# Interface swaps in a minibinder against a Brevundimonas protein

The target was the phage ABA sandwich domain-containing protein from Brevundimonas.

Target sequence: MADMQELIARLEAAEVGSRELDAVVWAATNGYELVRFDGAGWLYKMHAEDIQRHERTGFIPGFSQSIDAALALADRIIPGWWIELRRYSDGWYVKVAPHSSKEADALQGFQKPAAIALCIAILKAKAQGDER

Starting binder sequence: MKRIKNVPAFTLKLEPDGSMTVKVIYKDGDEIKESEYELDDFELYEDPDGSELLAVFKGDEEIIIDYDEKYEER

The two are predicted to dock like this:
């Protein structure tokens, strides 16, 4: 499994969503390991002995390409957190925090697409929770 | 249906209890104004030409927010 901070940095550098980014976010949030792209799809591991392809592009939601998909991801990864989505001239600023937490304690993502900005915030929240 | 144009910025806030609000900053002549609306749902659309449109819904009412940082008058 790729280091969560490296994945966050990758999203922070990606100004356009893609099926590759969707697969990366999907694997990171499920604890799967992406093995390789073979030109037709991603091979991944759920467990040490289990390798599957995601050649059917519809089974991985468009987390980096659809704000609706990213919001559904938030419901799964950070249930009960508030979400703030701010549209500005340079892109989207997204903040997330647990219920009753102050804005100063919020985790923030920024990118031109809203979906990526939200994915960044979600992954930061997951990384923080995984450190416990 | 209401439409708000000349919107350089907006903020959606989604609370865990399901409540949602949008704060809209818009230009009305020389004035910068701010309005806040409660909503039940929203849809975000991005036109092929790069314009963005946020539709927010409350009951039977719909408000269209035209995000557009470019304001030129003829």
């Amino acid at each position: 499994m790729a280091d969560m901070q490296e994945l966050i940095a990758r999203l922070e550098a990606a100004e356009v969503g893609s099926r590759e980014l969707d697969a990366v976010v999907w694997a990171a949030t499920n604890g799967y390991e992406l093995v390789r792209f073979d030109g037709a799809g991603w091979l991944y591991k759920m467990h040490a002995e289990d390798i599957q392809r995601h050649e059917r592009t519809g089974f991985i939601p468009g987390f980096s390409q659809s704000i609706d998909a990213a919001l559904a991801l938030a419901d799964r990864i950070i249930p009960g957190w508030w979400i703030e989505l701010r549209r500005y001239s340079d892109g989207w600023y997204v903040k997330v925090a647990p219920h009753s937490s102050k804005e100063a304690d919020a985790l923030q993502g920024f990118q031109k697409p809203a979906a990526i900005a939200l994915c960044i915030a979600i992954l930061k929240a997951k990384a923080q929770g995984d450190e416990r | 249906m209401k439409r708000i144009k000349n919107v350089p910025a907006f903020t959606l806030k989604l609370e865990p209890d399901g409540s949602m609000t949008v704060k809209v900053i818009y230009k009305d002549g020389d004035e910068i104004k701010e309005s806040e609306y409660e909503l039940d749902d929203f849809e975000l659309y991005e036109d092929p030409d790069g314009s963005e449109l946020l539709a927010v819904f409350k009951g039977d009412e719909e408000i269209i927010i035209d995000y557009d940082e470019k304001y030129e008058e003829r």

All structures and binding outcomes were computed predictions, and none was checked by experiment.

## P8->K/F10->K/L12->D

In the starting binder, the first baseline, F10 and L12 formed backbone hydrogen bonds with target R87 and L85 and packed against them. Binder F10 also touched target W92, while P8 grazed target R87 to S89. Given these swaps, the candidate was predicted to bind far worse. No reliable pose emerged, probably because charges had replaced hydrophobic side chains on the binder's pairing strand.

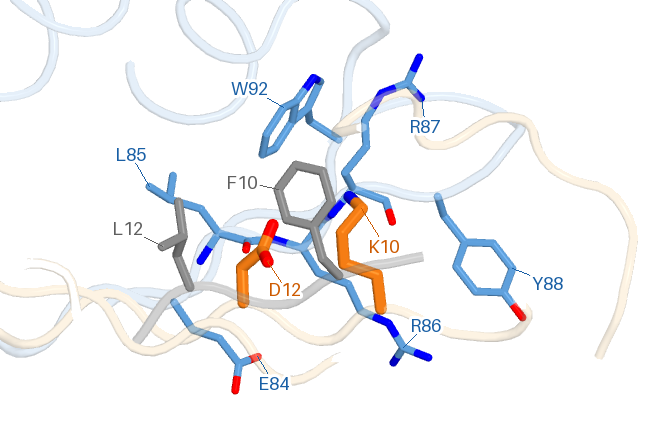
F10->K/L12->D overlaid on the baseline pose near target L85, R87 and W92, with old side chains gray, new ones orange and target residues blue. The close-ups each come from a single predicted structure, whose polar contacts are dashed; some don't hold up in repeat predictions, and the text doesn't count them.

## L12->M/P16->L/L44->I

Binder L12 rested on target L85, loop residue P16 on target G80, W81, W82 and H99, and L44 on target W92. Incorporating the swaps sharply reduced predicted affinity. The candidate had no dependable placement, suggesting that shape mattered as well as hydrophobicity.

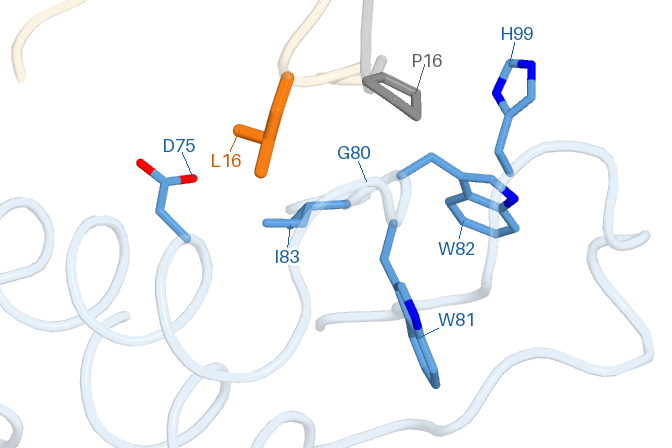
P16->L overlaid on the baseline pose near target G80, W81, W82 and H99.

## E15->W/P16->L/F42->E

Next to the binder's P16 contact, E15 grazed target W82, and on another strand F42 grazed target L71 and L85. Modelled binding worsened greatly. The pose was uncertain, but losing proline's rigidity or placing a charge near leucines could have been responsible.

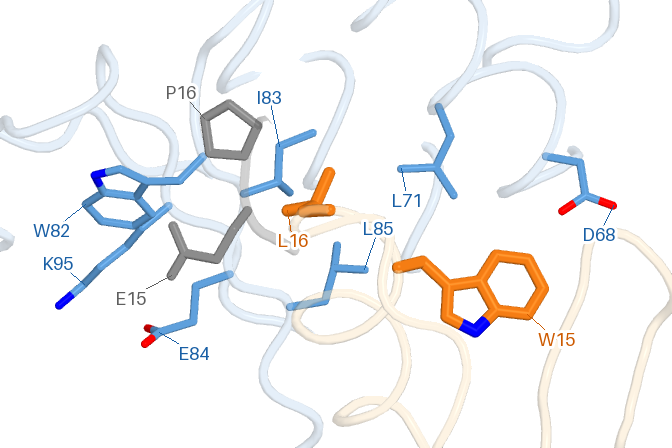
E15->W/P16->L overlaid on the baseline pose near target L71, W82 and I83.

## F10->E/L12->F/L14->Y

Binder F10, L12 and L14 paired through their backbones with target R87, L85 and I83. With these replacements, the candidate was expected to bind far worse. It could not be placed reliably, perhaps because a charge and two larger rings disrupted packing along the paired strands.

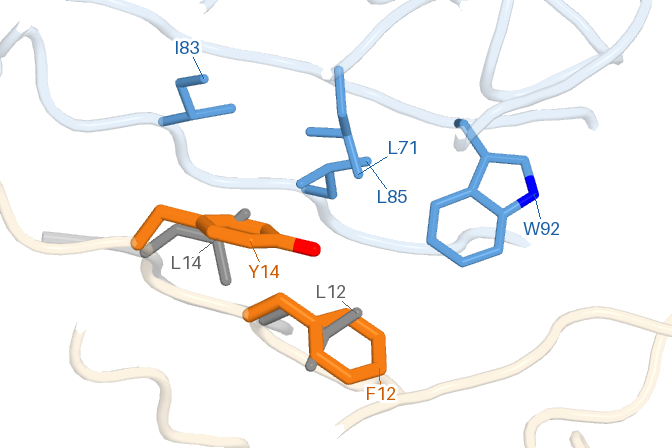
L12->F/L14->Y with target L71, I83, L85 and W92.

## Y67->F/E69->S/E72->K

Binder loop residue Y67 lay against target R87 and Y88 and hydrogen-bonded to the backbone of target Y88 and S89. Binder E69 and E72 had no lasting contacts. Incorporating the swaps boosted predicted affinity, and this candidate became the baseline.

Binder F67 kept the packing without the hydrogen bonds, S69 brushed target S89, and K72 made no steady contact. The tyrosine hydroxyl appeared dispensable, although the contacts did not explain the gain.

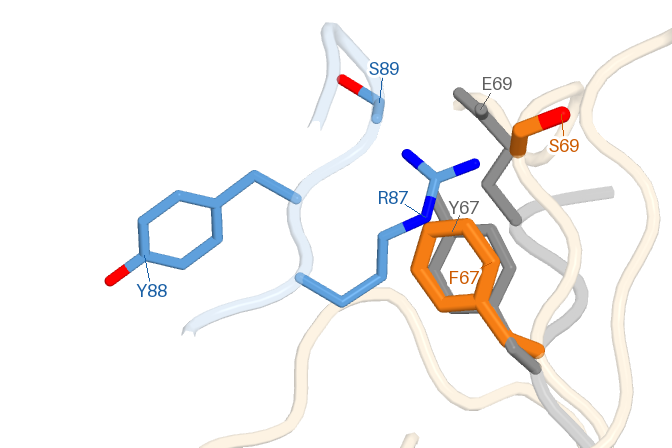
Y67->F/E69->S with target R87, Y88 and S89.

## F10->K/L12->Y/L44->Y

Binder F10, L12 and L44 together covered target I67, L85, R87 and W92. Predicted binding with these swaps worsened severely. No trustworthy pose remained, and this largely hydrophobic surface may have suited neither lysine nor bulky tyrosines.

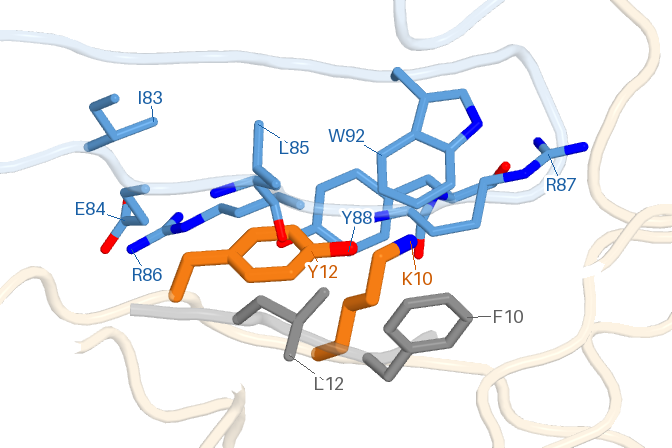
F10->K/L12->Y overlaid on the baseline pose near target L85, R87 and W92.

## T11->A/L14->F/E52->K

Binder T11 touched target E84 and R86, L14 paired with target I83, and E52 formed a salt bridge with target R87. So altered, the binder was predicted to bind far worse.

Binder F14 added packing against target L71 and L85, but A11 retained only target R86, and K52 merely grazed target R87 and W92. Reversing the charge removed the salt bridge, a plausible contributor to the decline.

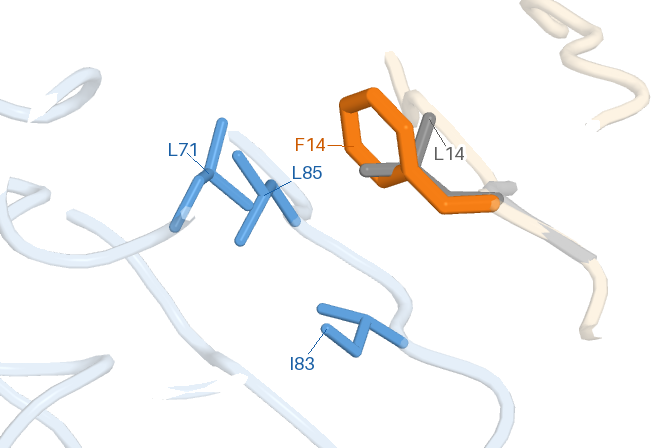
L14->F with target L71, I83 and L85.

## P16->D/E52->Y/F67->Y

Binder P16 sat against target G80 to W82 and H99, E52 bridged to target R87, and F67 touched target R87 and Y88. Incorporating the swaps greatly reduced computed affinity.

Binder D16 hydrogen-bonded to target H99 and S100, and Y67 to target S89, while Y52 only packed against target R87. The new bonds apparently could not offset the lost tryptophan contacts and salt bridge.

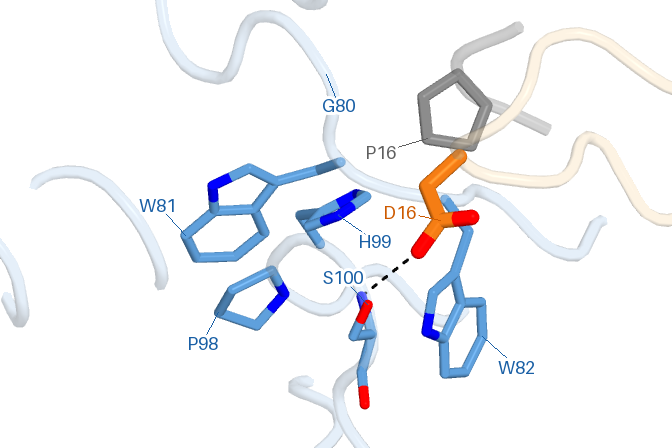
P16->D with target W81, W82, H99 and S100.

## L14->M/L44->Y/F67->R

Binder L14 contacted target I83, L44 target I67 and W92, and F67 target R87 and Y88. Modelled binding worsened sharply.

Binder M14 reached target L71 and L85, but Y44 lost target I67. Binder R67 and K72 both lay near target R87, so repulsion may have outweighed new hydrogen bonds to the backbone of target Y88 and S89.

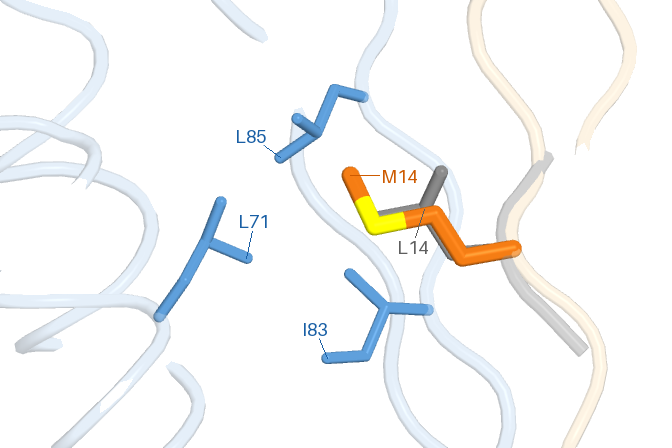
L14->M with target L71, I83 and L85.

## F10->L/L14->F/E15->D

Binder F10 lay against target R87 and W92, L14 against target I83, and E15 lightly against target W82. Given these swaps, the candidate was expected to bind worse.

Binder F14 again reached target L71 and L85. Binder L10 kept its backbone bond but stopped packing against target R87, and L12 lost its packing with target L85. Looser packing along the strand may have accounted for the decline.

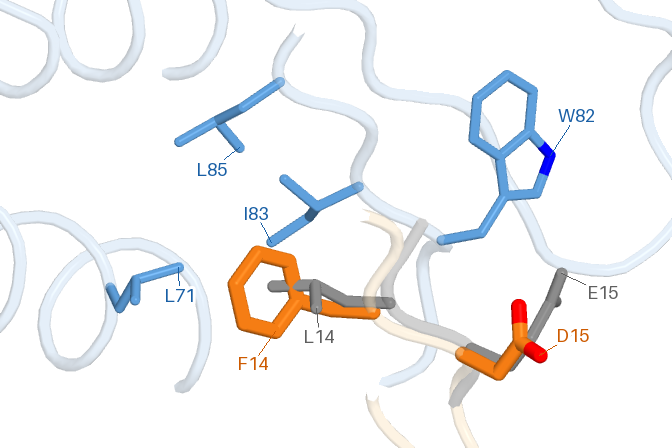
L14->F/E15->D with target L71, W82, I83 and L85.

## L14->F/E15->R/E46->R

Binder L14 and E15 adjoined target I83 and W82, while E46 hydrogen-bonded to target W92. Incorporating the swaps left predicted affinity about the same, and the baseline was retained.

Binder F14 gained target L71 and L85, R15 still grazed target W82, and R46 had no lasting contact. Gains and losses may have cancelled, or each may have mattered little.

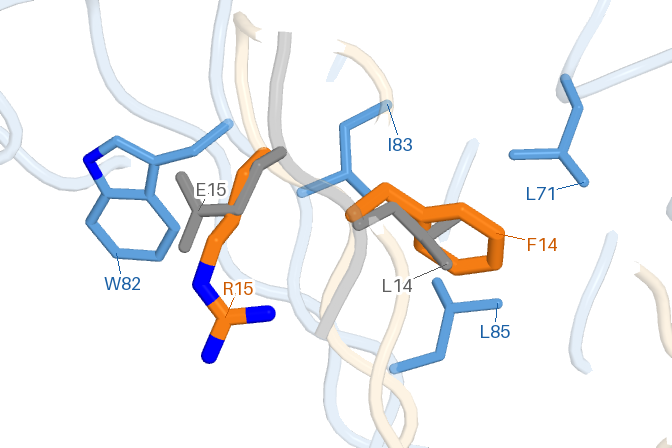
L14->F/E15->R with target L71, W82, I83 and L85.

## L12->F/E15->A/E52->P

Binder L12 paired with target L85, E15 brushed target W82, and E52 bridged to target R87. Computed binding worsened greatly. No reliable pose was found. Proline could not form the salt bridge and may have distorted its strand, while phenylalanine may have crowded target L85.

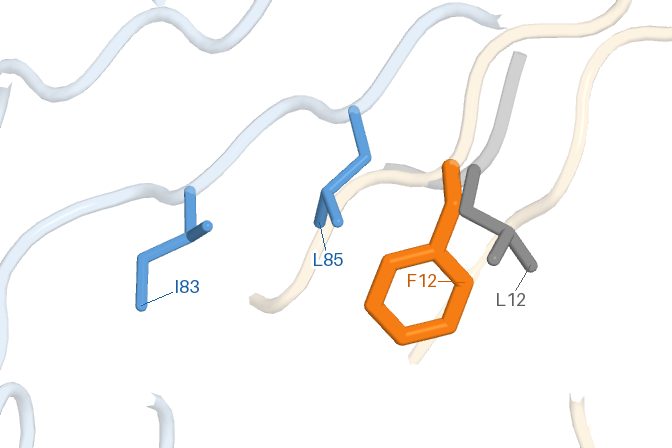
L12->F with target I83 and L85.

## L12->N/P16->G/F67->R

Binder L12 met target L85, P16 the patch around target W82, and F67 target R87 and Y88. With these swaps, the binder was predicted to bind far worse. Its placement was uncertain, plausibly because three nonpolar contacts were removed at once.

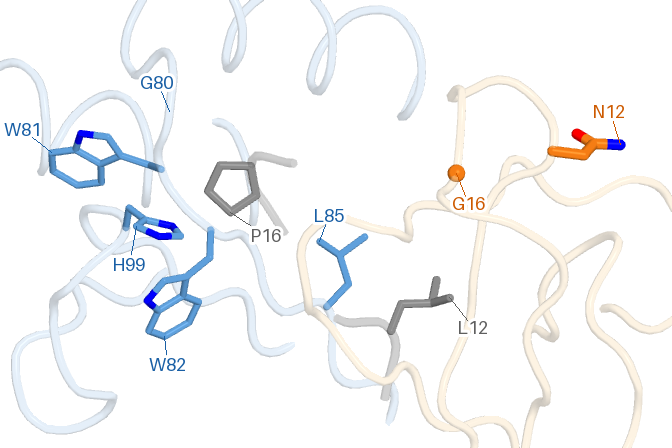
L12->N/P16->G overlaid on the baseline pose near target W82, L85 and H99.

## T11->D/F42->N/E52->R

Binder T11 touched target E84 and R86, F42 grazed target L71, and E52 complemented the charge of target R87. Incorporating the swaps sharply reduced modelled affinity. No pose was dependable, but like charges facing target E84 and R87 offered a possible explanation.

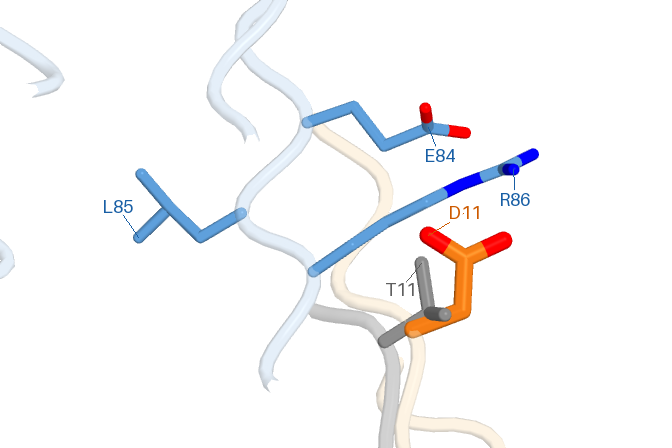
T11->D overlaid on the baseline pose near target E84, L85 and R86.

## L12->E/E15->Y/E46->D

Binder L12 rested on target L85, E15 skimmed target W82, and E46 hydrogen-bonded to target W92. Predicted binding worsened severely. The candidate lacked a convincing pose, possibly reflecting the cost of burying a carboxylate against target L85.

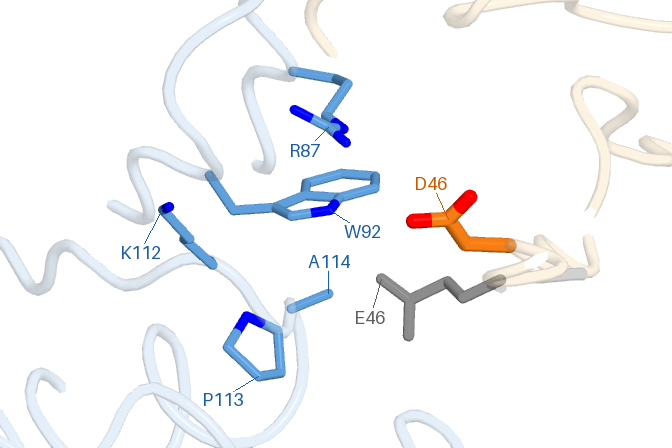
E46->D overlaid on the baseline pose near target R87, W92 and A114.

## L12->I/K13->T/D66->E

Binder L12 paired with target L85, K13 touched target W82 and E84, and D66 had no persistent contact. Given these swaps, the candidate was predicted to bind better, and it became the baseline.

Binder I12 preserved both the backbone bond and the packing, T13 kept target W82, and E66 made no steady contact. Binder F42 now packed against target L71, while P16 lost target W81. Isoleucine and threonine are beta-branched and may have steadied the pairing strand, although no swap was tested alone.

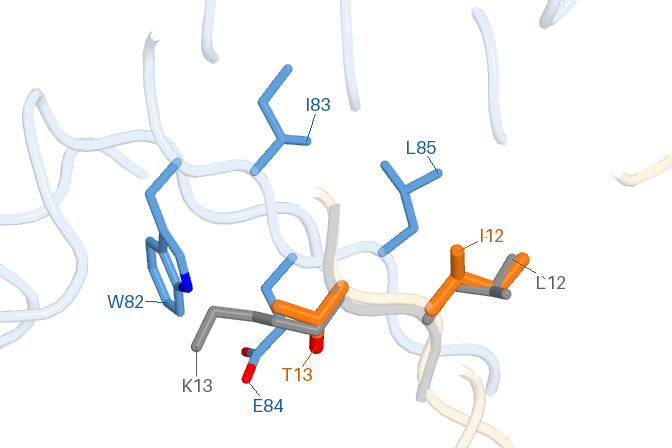
L12->I/K13->T with target W82, I83, E84 and L85.

## L12->I/K13->T/D66->E/Y67->F/E69->S/E72->K

The best design overall carried these six swaps. It had a confidently modelled interface and was predicted to bind better than the start.

Final binder sequence: MKRIKNVPAFTITLEPDGSMTVKVIYKDGDEIKESEYELDDFELYEDPDGSELLAVFKGDEEIIIEFDSKYKER

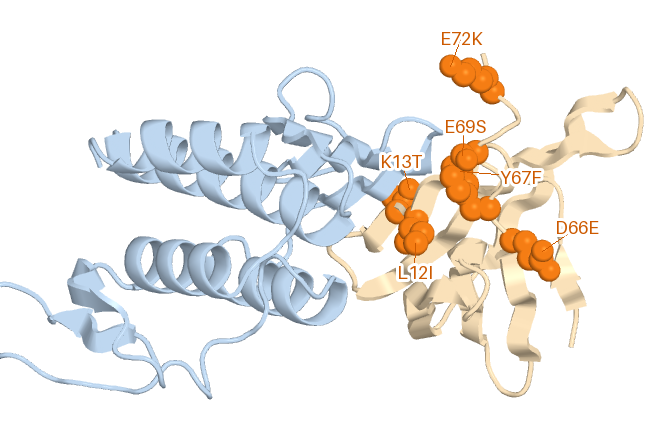
The final complex, with the target pale blue, the binder pale orange and side chains differing from the start as orange spheres.

The predictions favored a binder strand whose positions 10, 12 and 14 paired with the backbone of target R87, L85 and I83. They favored phenylalanine at 10, isoleucine or leucine at 12, and leucine at 14, where phenylalanine was tolerated in one combination. Threonines at 11 and 13 covered target E84, R86 and W82.

Around that strand, the preferred binder placed P16 against target W82 and H99, hydrophobic F42 and L44 against target L71, I67 and W92, and acidic E52 and aromatic F67 beside target R87. Although swaps were only tested in groups, the predictions argued against charge at binder position 10, polar or aromatic residues at 12, replacement of P16 or E52, and positive charge at 52 or 67, close to target R87.